Q: One tyrosine on a helix of the target, a peptidoglycan binding-like domain-containing protein from Bacillales, meets all three heavy-chain loops of an antibody Fv. What surrounds it?
Target: MVVNNGGNLSIAYFIAYLNLIIQAKQCSVICAQQYMLEKFFKGNPNHFGPVTYQSFIQATGVINK
Starting heavy (HC) and light (LC) chains, each numbered sequentially: VH: QVQLVQSGAEVKKPGSSVKVSCKASGGPFAYDPLSWVRQAPGQGLEWMGWILPTLGLINYAQKFQGRVIITADESSNTAYMELNSLKSEDTAVYYCAKHGGGGFGEDVSSLFFILRIWGQGTMVTVSS VL: DIVLTQTPLSLPVSLGDQASISCRSSQSAPKSNAPSERHWYLQKPGQSPKLLIYKVSERFSGVPDRFSGSGSGTDFTLKISRVEAEDLGVYFCSQTRNFILVTFGAGTKLELK

The predicted pose of the binder on its target:
Amino acid sequence: MVVNNGGNLSIAYFIAYLNLIIQAKQCSVICAQQYMLEKFFKGNPNHFGPVTYQSFIQATGVINK
Amino acid sequence: QVQLVQSGAEVKKPGSSVKVSCKASGGPFAYDPLSWVRQAPGQGLEWMGWILPTLGLINYAQKFQGRVIITADESSNTAYMELNSLKSEDTAVYYCAKHGGGGFGEDVSSLFFILRIWGQGTMVTVSS
Amino acid sequence: DIVLTQTPLSLPVSLGDQASISCRSSQSAPKSNAPSERHWYLQKPGQSPKLLIYKVSERFSGVPDRFSGSGSGTDFTLKISRVEAEDLGVYFCSQTRNFILVTFGAGTKLELK
């Protein structure tokens, strides 16, 4: 497992990730959110700590359909 | 800081396959897309596809769909491109290129769509 | 499929000249929430390509301010105000569509007369 060092991932980072999933898989924001939780967060919202998870949740709110 | 080092030159016969590796050092590679781009002698750049390793998400250029396989091994920080059913027109330098945007505390949104860091290239020669 | 048409394909110059390279996309500016992004790369002789300009007009880190980019609609342009020897090589325009497709122009070789 690759572990990032140094800090917290940003809202903008997760917006880019979510948009890429939506376009590549042709799925909804909810589908992309679940895919991120399973694959990126490894089923654990706190995998990278709570600040990063909050940024992810905020990013899903920004991406309204 | 991140550097991409590719495997060495290869000489192949038509009908065979080639697998080129691309190893990242000096930072994580799995959190940004990584593309493969080729360049035939004296010609331009041709995008082949990308992989986003953390998600196992892959997208291929239509021209290469069915012939190219792009993979990644996060434990070794290495991406691979395999091209099957080689023809003489597949003779080219093959580059891996890491997209921008990964990491912490930087402007990710503008960098995610560019090929920011390039490997040195791998010459693949297909001749009978 | 997006086609990027670069003009000219070869651009002979003297050092100190102004140079201008054009790229025309077969598809117009971004629509909806899938922005089309347009970029420039330079491949110096014997080297890998390097990012030069992204998002039409943004210089990448370390790129001298004699390089500028502009464009709207289907057309975008790279300009070099005063060509130096280190600027010689092949310039490629590029467009990313819908976050998932990357296209390159055929290249413009900037070379000495």

A: That is target Tyr17, in a largely hydrophobic patch with Tyr13, Leu20, Ile21 and Phe40. All structures and binding effects here are computed, not measured.

Q: HC Gly101 has no steady target contact. Is G101D predicted to strengthen or weaken binding?

A: Neither; it stays about the same. The aspartate makes no lasting contact either, which probably explains why its charge is tolerated.

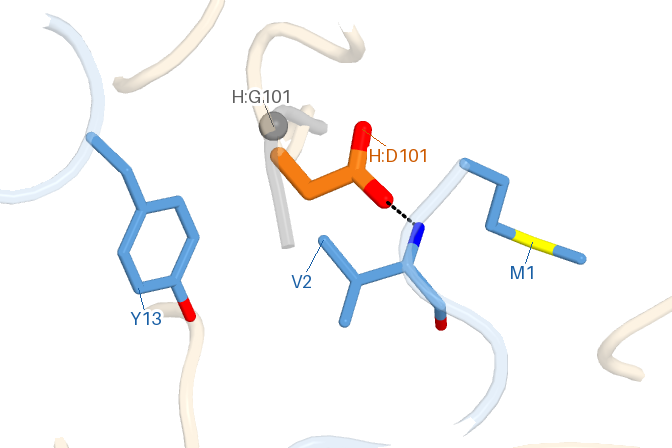
HC G101D near target Met1, Val2 and Tyr13, with the old side chain gray, the new orange and the target blue, as in all close-ups. Dashes in these pictures mark polar contacts in a single prediction; the text follows the consensus of the predictions, so the two can differ.

Q: HC Phe104 lies against target loop residues Asn5 and Gly7 to Leu9, Val108 against Tyr13, and Phe112 against Ala16, Tyr17 and Leu20. What happens with F104M, V108N and F112Q?

A: Binding likely stays put. HC Met104 and Asn108 hardly engage, but Gln112 meets target Tyr13 and Tyr17. HC Asp32 also gains a hydrogen bond to Tyr17, perhaps compensating.

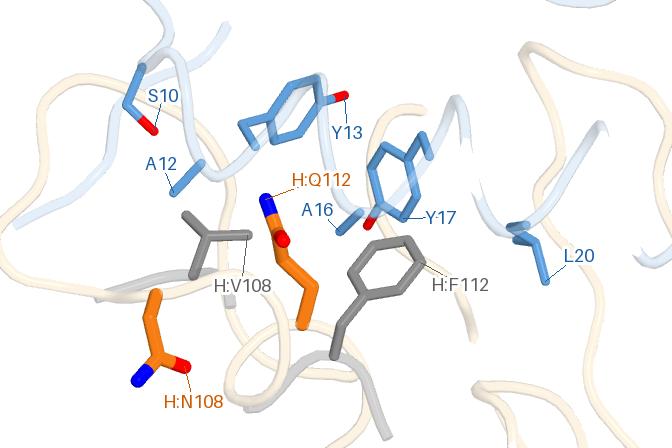
HC F112Q and V108N near target Tyr13, Ala16, Tyr17 and Leu20.

Q: HC Leu52 rests on target Tyr17. Explain what L52R does alongside F104Y at that loop.

A: The pair greatly impairs predicted binding, leaving no reliable pose. Burying arginine's charge in a hydrophobic patch is a plausible cause.

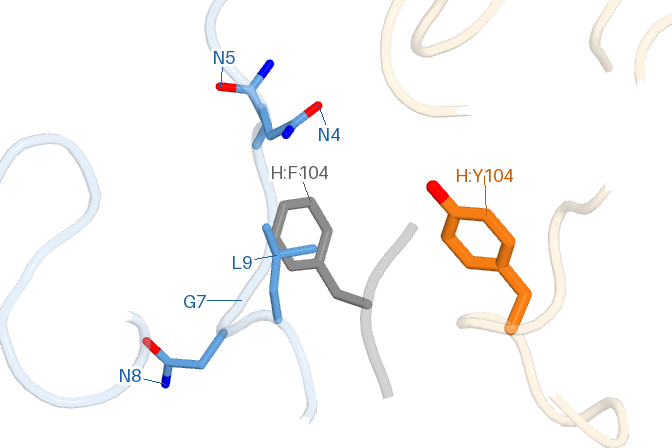
HC F104Y, overlaid on the earlier pose, near target Asn5, Asn8 and Leu9.

Q: HC Asp32 grazes target Tyr13 and Tyr17, while HC Leu57 contacts Ile21 and Lys25. Do D32Y and L57V strengthen or weaken binding?

A: They are predicted to weaken it, and the pose is uncertain. Tyrosine may crowd the interface, or valine may fall short.

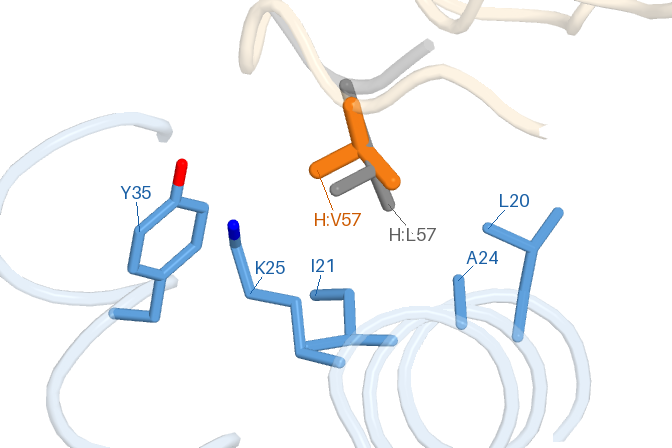
HC L57V near target Ile21 and Lys25.

Q: LC Phe99 touches target Asn19 and Gln23. What happens with F99L?

A: Binding likely holds steady. Leucine keeps only Asn19, suggesting this polar edge needs no aromatic ring.

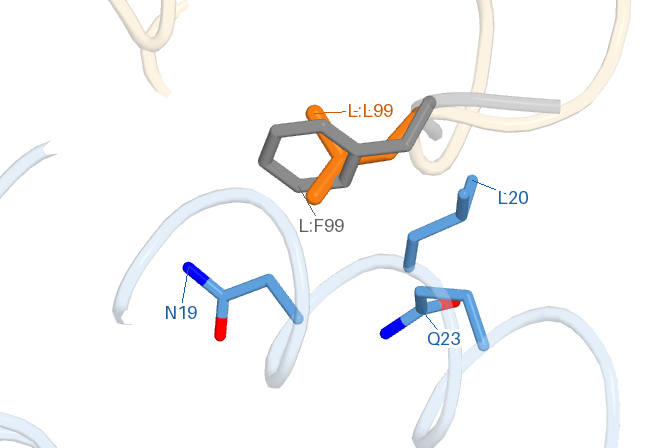
LC F99L near target Asn19, Leu20 and Gln23.

Q: HC Leu55 nestles among target Tyr17, Ile21, Tyr35, Met36, Lys39 and Phe40. HC Leu52 meets Tyr17, and Gly103 brushes Leu9. Explain the effect of L52Y, L55G and G103V.

A: They impair predicted binding. HC Tyr52 hydrogen-bonds to target Tyr13 and Val103 packs there, but Gly55 retains only a backbone hydrogen bond to Tyr35. Emptying the leucine's pocket probably outweighs the gains.

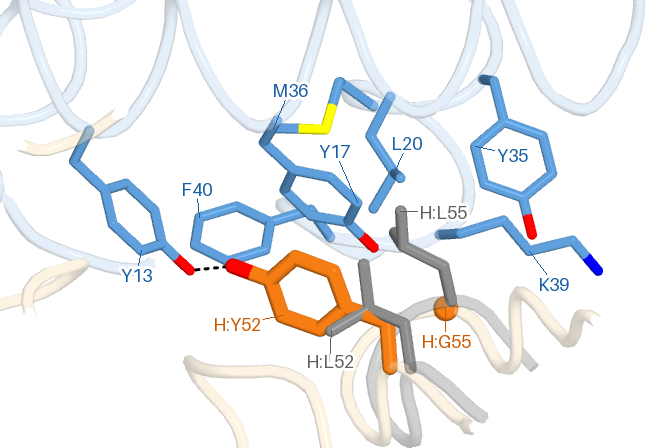
HC L55G and L52Y near target Tyr13, Tyr17, Tyr35 and Phe40.

Q: Returning to HC Leu57 on target Ile21 and Lys25, and Phe104 on the loop, do L57M and F104Y strengthen or weaken binding?

A: Neither, by prediction. HC Met57 reaches target Ile21 and Tyr35, apparently a fair hydrophobic substitute, and Tyr104 meets Asn4. This tolerance points to arginine as the problem in the earlier L52R pair.

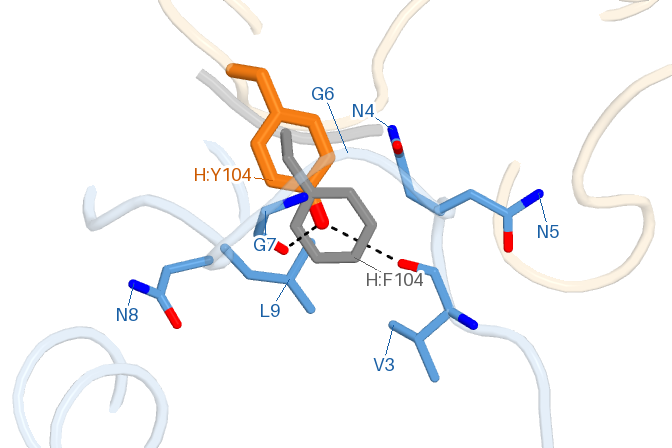
HC F104Y near target Asn4, Asn5 and Leu9.

Q: HC Ser109 skims target Ala12. What happens when S109Q accompanies L57K, at the Ile21 and Lys25 contact?

A: Binding likely drops sharply, with no dependable pose. Lysine would bring positive charge near target Lys25, though glutamine may contribute.

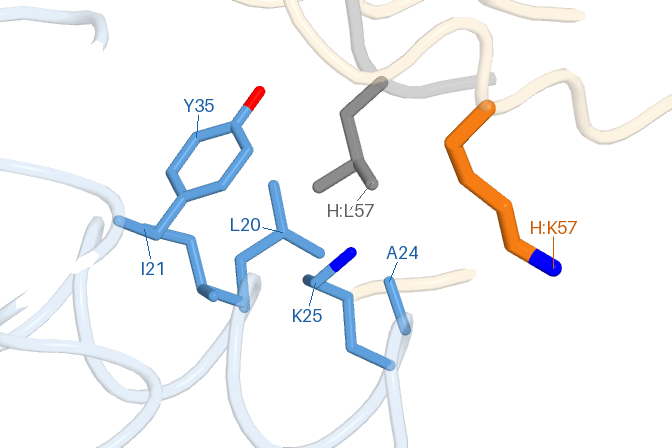
HC L57K near target Ile21 and Lys25.

Q: HC Tyr31 touches target Phe40 and makes backbone hydrogen bonds with Tyr13 and Tyr17. HC Phe104 sits on the loop, and LC Asn98 grazes Gln23. Explain the effect of HC Y31S and F104W with LC N98L.

A: They severely impair predicted binding, and no convincing pose emerges. Losing the ring against target Phe40 could matter, but the replacements cannot be separated.

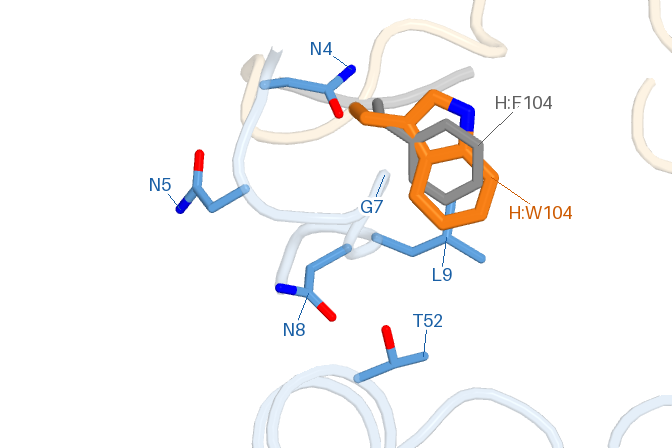
HC F104W near target Asn5, Asn8 and Leu9.

Q: Take HC Tyr31 by target Phe40, Leu55 in its pocket and the uninvolved Gly101. Do Y31S, L55F and G101L strengthen or weaken binding?

A: They are predicted to weaken it, without a trustworthy pose. Serine again removes a ring, and phenylalanine may overfill the pocket.

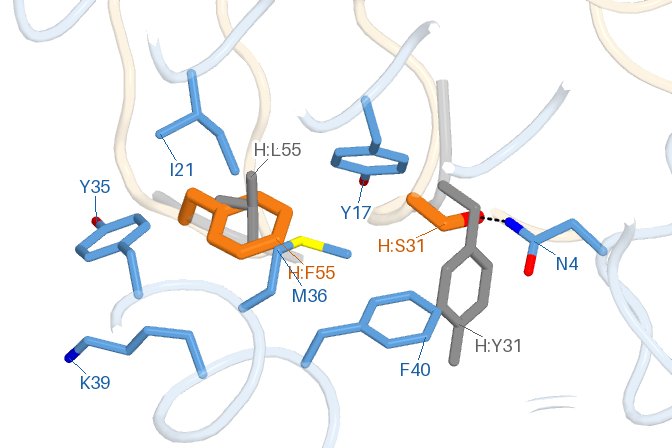
HC L55F and Y31S near target Tyr17, Met36 and Phe40.

Q: HC Gly102 only brushes target Tyr13. What happens with G102P?

A: Binding likely rises greatly, and this variant becomes the working design. Proline packs against target Leu9 and Tyr13, and HC Phe112 also gains Tyr13. The ring probably adds hydrophobic surface while stiffening a glycine-rich loop.

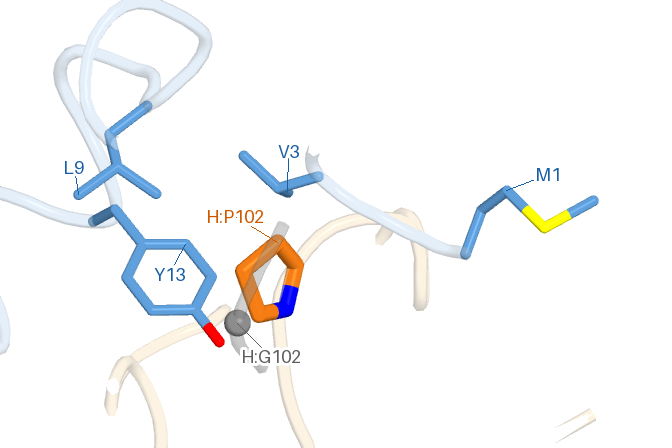
HC G102P near target Leu9 and Tyr13.

Q: HC Tyr31 now contacts target Tyr17 and Phe40, HC Thr54 grazes those and Lys39, and LC Phe99 touches Asn19. Explain the effect of HC Y31F and T54I with LC F99Q.

A: They enhance predicted binding, and all three join the working design. HC Phe31 keeps its contacts and adds target Val2, Ile54 packs against Tyr17 and Phe40, and LC Gln99 makes only glancing contact. More nonpolar surface around Phe40 may help, though no replacement is isolated.

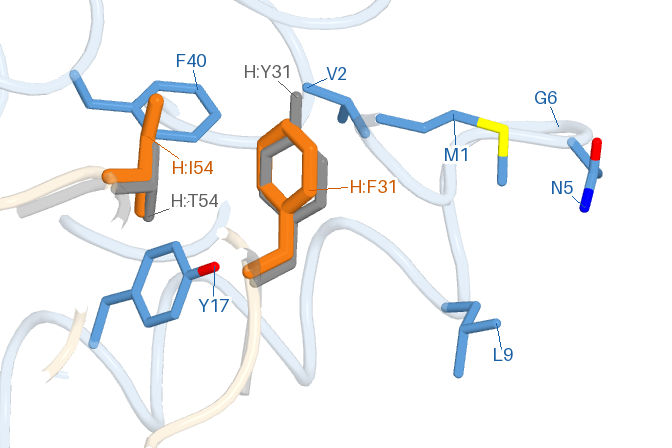
HC Y31F and T54I near target Val2, Tyr17 and Phe40.

Q: HC Leu57 now spans target Leu20, Ile21, Ala24, Lys25 and Tyr35. HC Gly101 skims Tyr13, and LC Asn98 skims Gln23. Do HC L57T and G101K with LC N98T strengthen or weaken binding?

A: They are predicted to weaken it greatly. HC Thr57 scarcely reaches target Ala24 and Tyr35, and the other two contribute little contact. Losing leucine's broad packing is the likeliest cause.

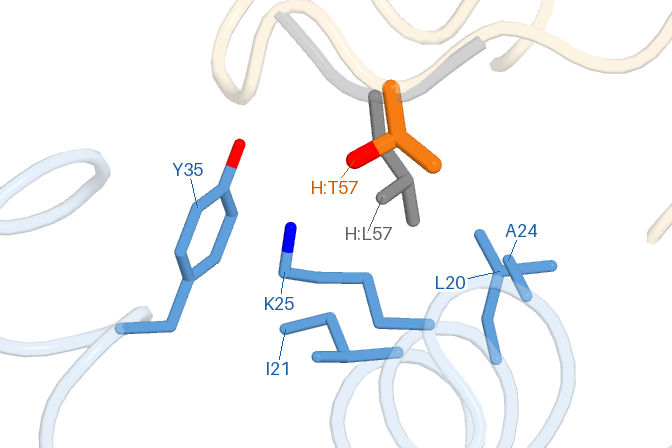
HC L57T near target Ile21, Ala24 and Tyr35.

Q: LC Ile100 rests on target Gln23 and Ala24. What happens when LC I100L accompanies HC L57K in that five-residue patch?

A: Binding likely falls steeply, with no credible pose. Both variants carrying HC Lys57 fare badly, which implicates the lysine without isolating it.

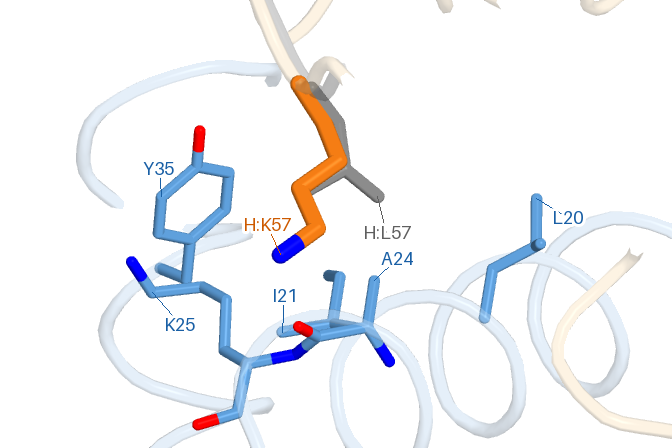
HC L57K, overlaid on the earlier pose, near target Leu20, Ile21 and Lys25.

Q: HC Gly56 brushes target Tyr35, and HC Phe112 covers Tyr13, Ala16, Tyr17 and Leu20. Explain the effect of G56L and F112Y.

A: They leave predicted binding about unchanged. HC Leu56 remains peripheral, and Tyr112 keeps every contact but Tyr13, presumably because its ring fits similarly.

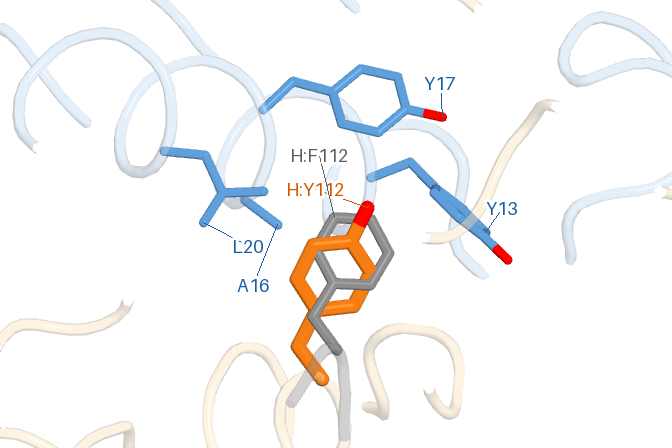
HC F112Y near target Tyr13, Ala16, Tyr17 and Leu20.

Q: With HC Leu52 on target Tyr17, Leu55 in its pocket and Phe112 across the helix, do L52Y, L55S and F112E strengthen or weaken binding?

A: They are predicted to weaken it greatly, and the pose shifts. HC Tyr52 adds target Leu20. HC Ser55 hydrogen-bonds to Tyr17 but loses Ile21, Met36 and Phe40, while Glu112 disengages. Small polar and charged side chains probably cover this hydrophobic surface poorly.

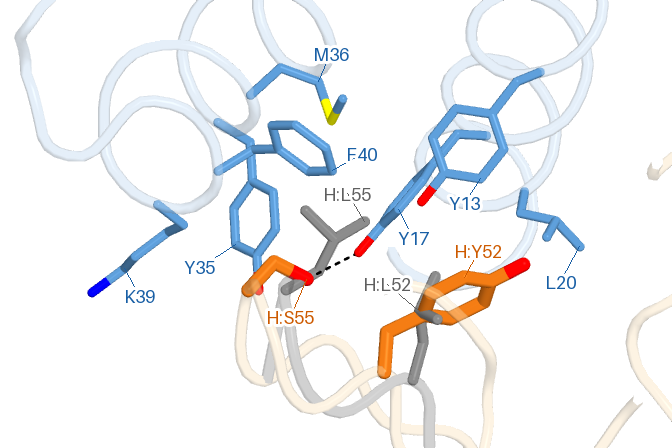
HC L55S and L52Y near target Tyr17, Leu20, Tyr35 and Phe40.

Q: HC Pro33 grazes target Leu20, and HC Gly103 has no steady contact. What happens with P33L and G103S?

A: Binding likely goes up, and both enter the working design. HC Leu33 packs against target Leu20, Ser103 brushes Val3, and HC Phe31 and Pro102 also gain Val3. Fuller hydrophobic coverage may explain it, though the credit cannot be divided.

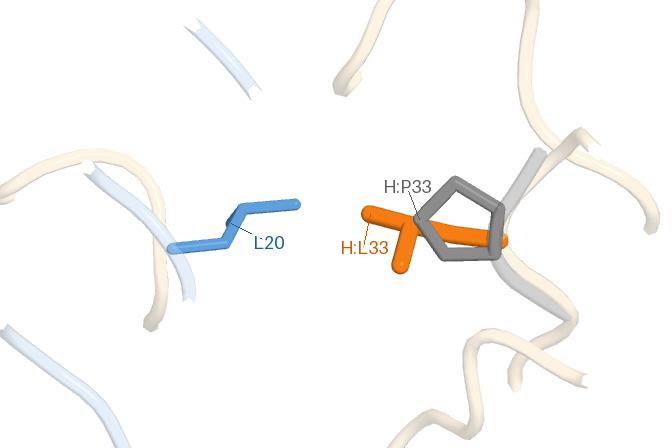
HC P33L near target Leu20.

Q: Which design comes out best?

A: That last variant, with a confidently modelled interface and far better predicted binding than the start. It carries HC Y31F, P33L, T54I, G102P and G103S, plus LC F99Q.
Final sequences: VH: QVQLVQSGAEVKKPGSSVKVSCKASGGPFAFDLLSWVRQAPGQGLEWMGWILPILGLINYAQKFQGRVIITADESSNTAYMELNSLKSEDTAVYYCAKHGGPSFGEDVSSLFFILRIWGQGTMVTVSS VL: DIVLTQTPLSLPVSLGDQASISCRSSQSAPKSNAPSERHWYLQKPGQSPKLLIYKVSERFSGVPDRFSGSGSGTDFTLKISRVEAEDLGVYFCSQTRNQILVTFGAGTKLELK

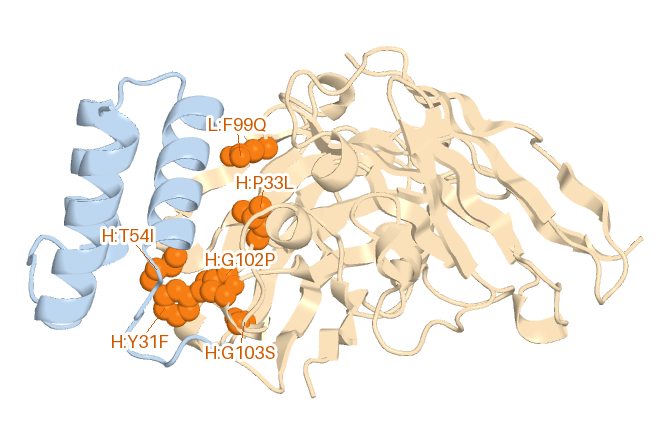
The final complex, with the target pale blue, the binder pale orange and side chains that differ from the start as orange spheres.

Q: What does this target want from a binder?

A: The predictions favor hydrophobic coverage of its helical face. HC Phe31, Leu52 and Ile54 surround target Tyr17, Leu55 fills the pocket by Met36 and Phe40, and Leu33 and Trp50 cover Leu20. HC position 57 suits leucine or methionine against target Ile21. Proline at HC 102, against target Leu9 and Tyr13, is the one isolated gain. Phenylalanine or tyrosine fits HC 112, while HC 104 and LC 99 tolerate some variety.

The predictions disfavor charge at HC 52, 57 and 112, serine at 31, shorter side chains at 57, and shrinking or enlarging Leu55, although each warning comes from combined replacements.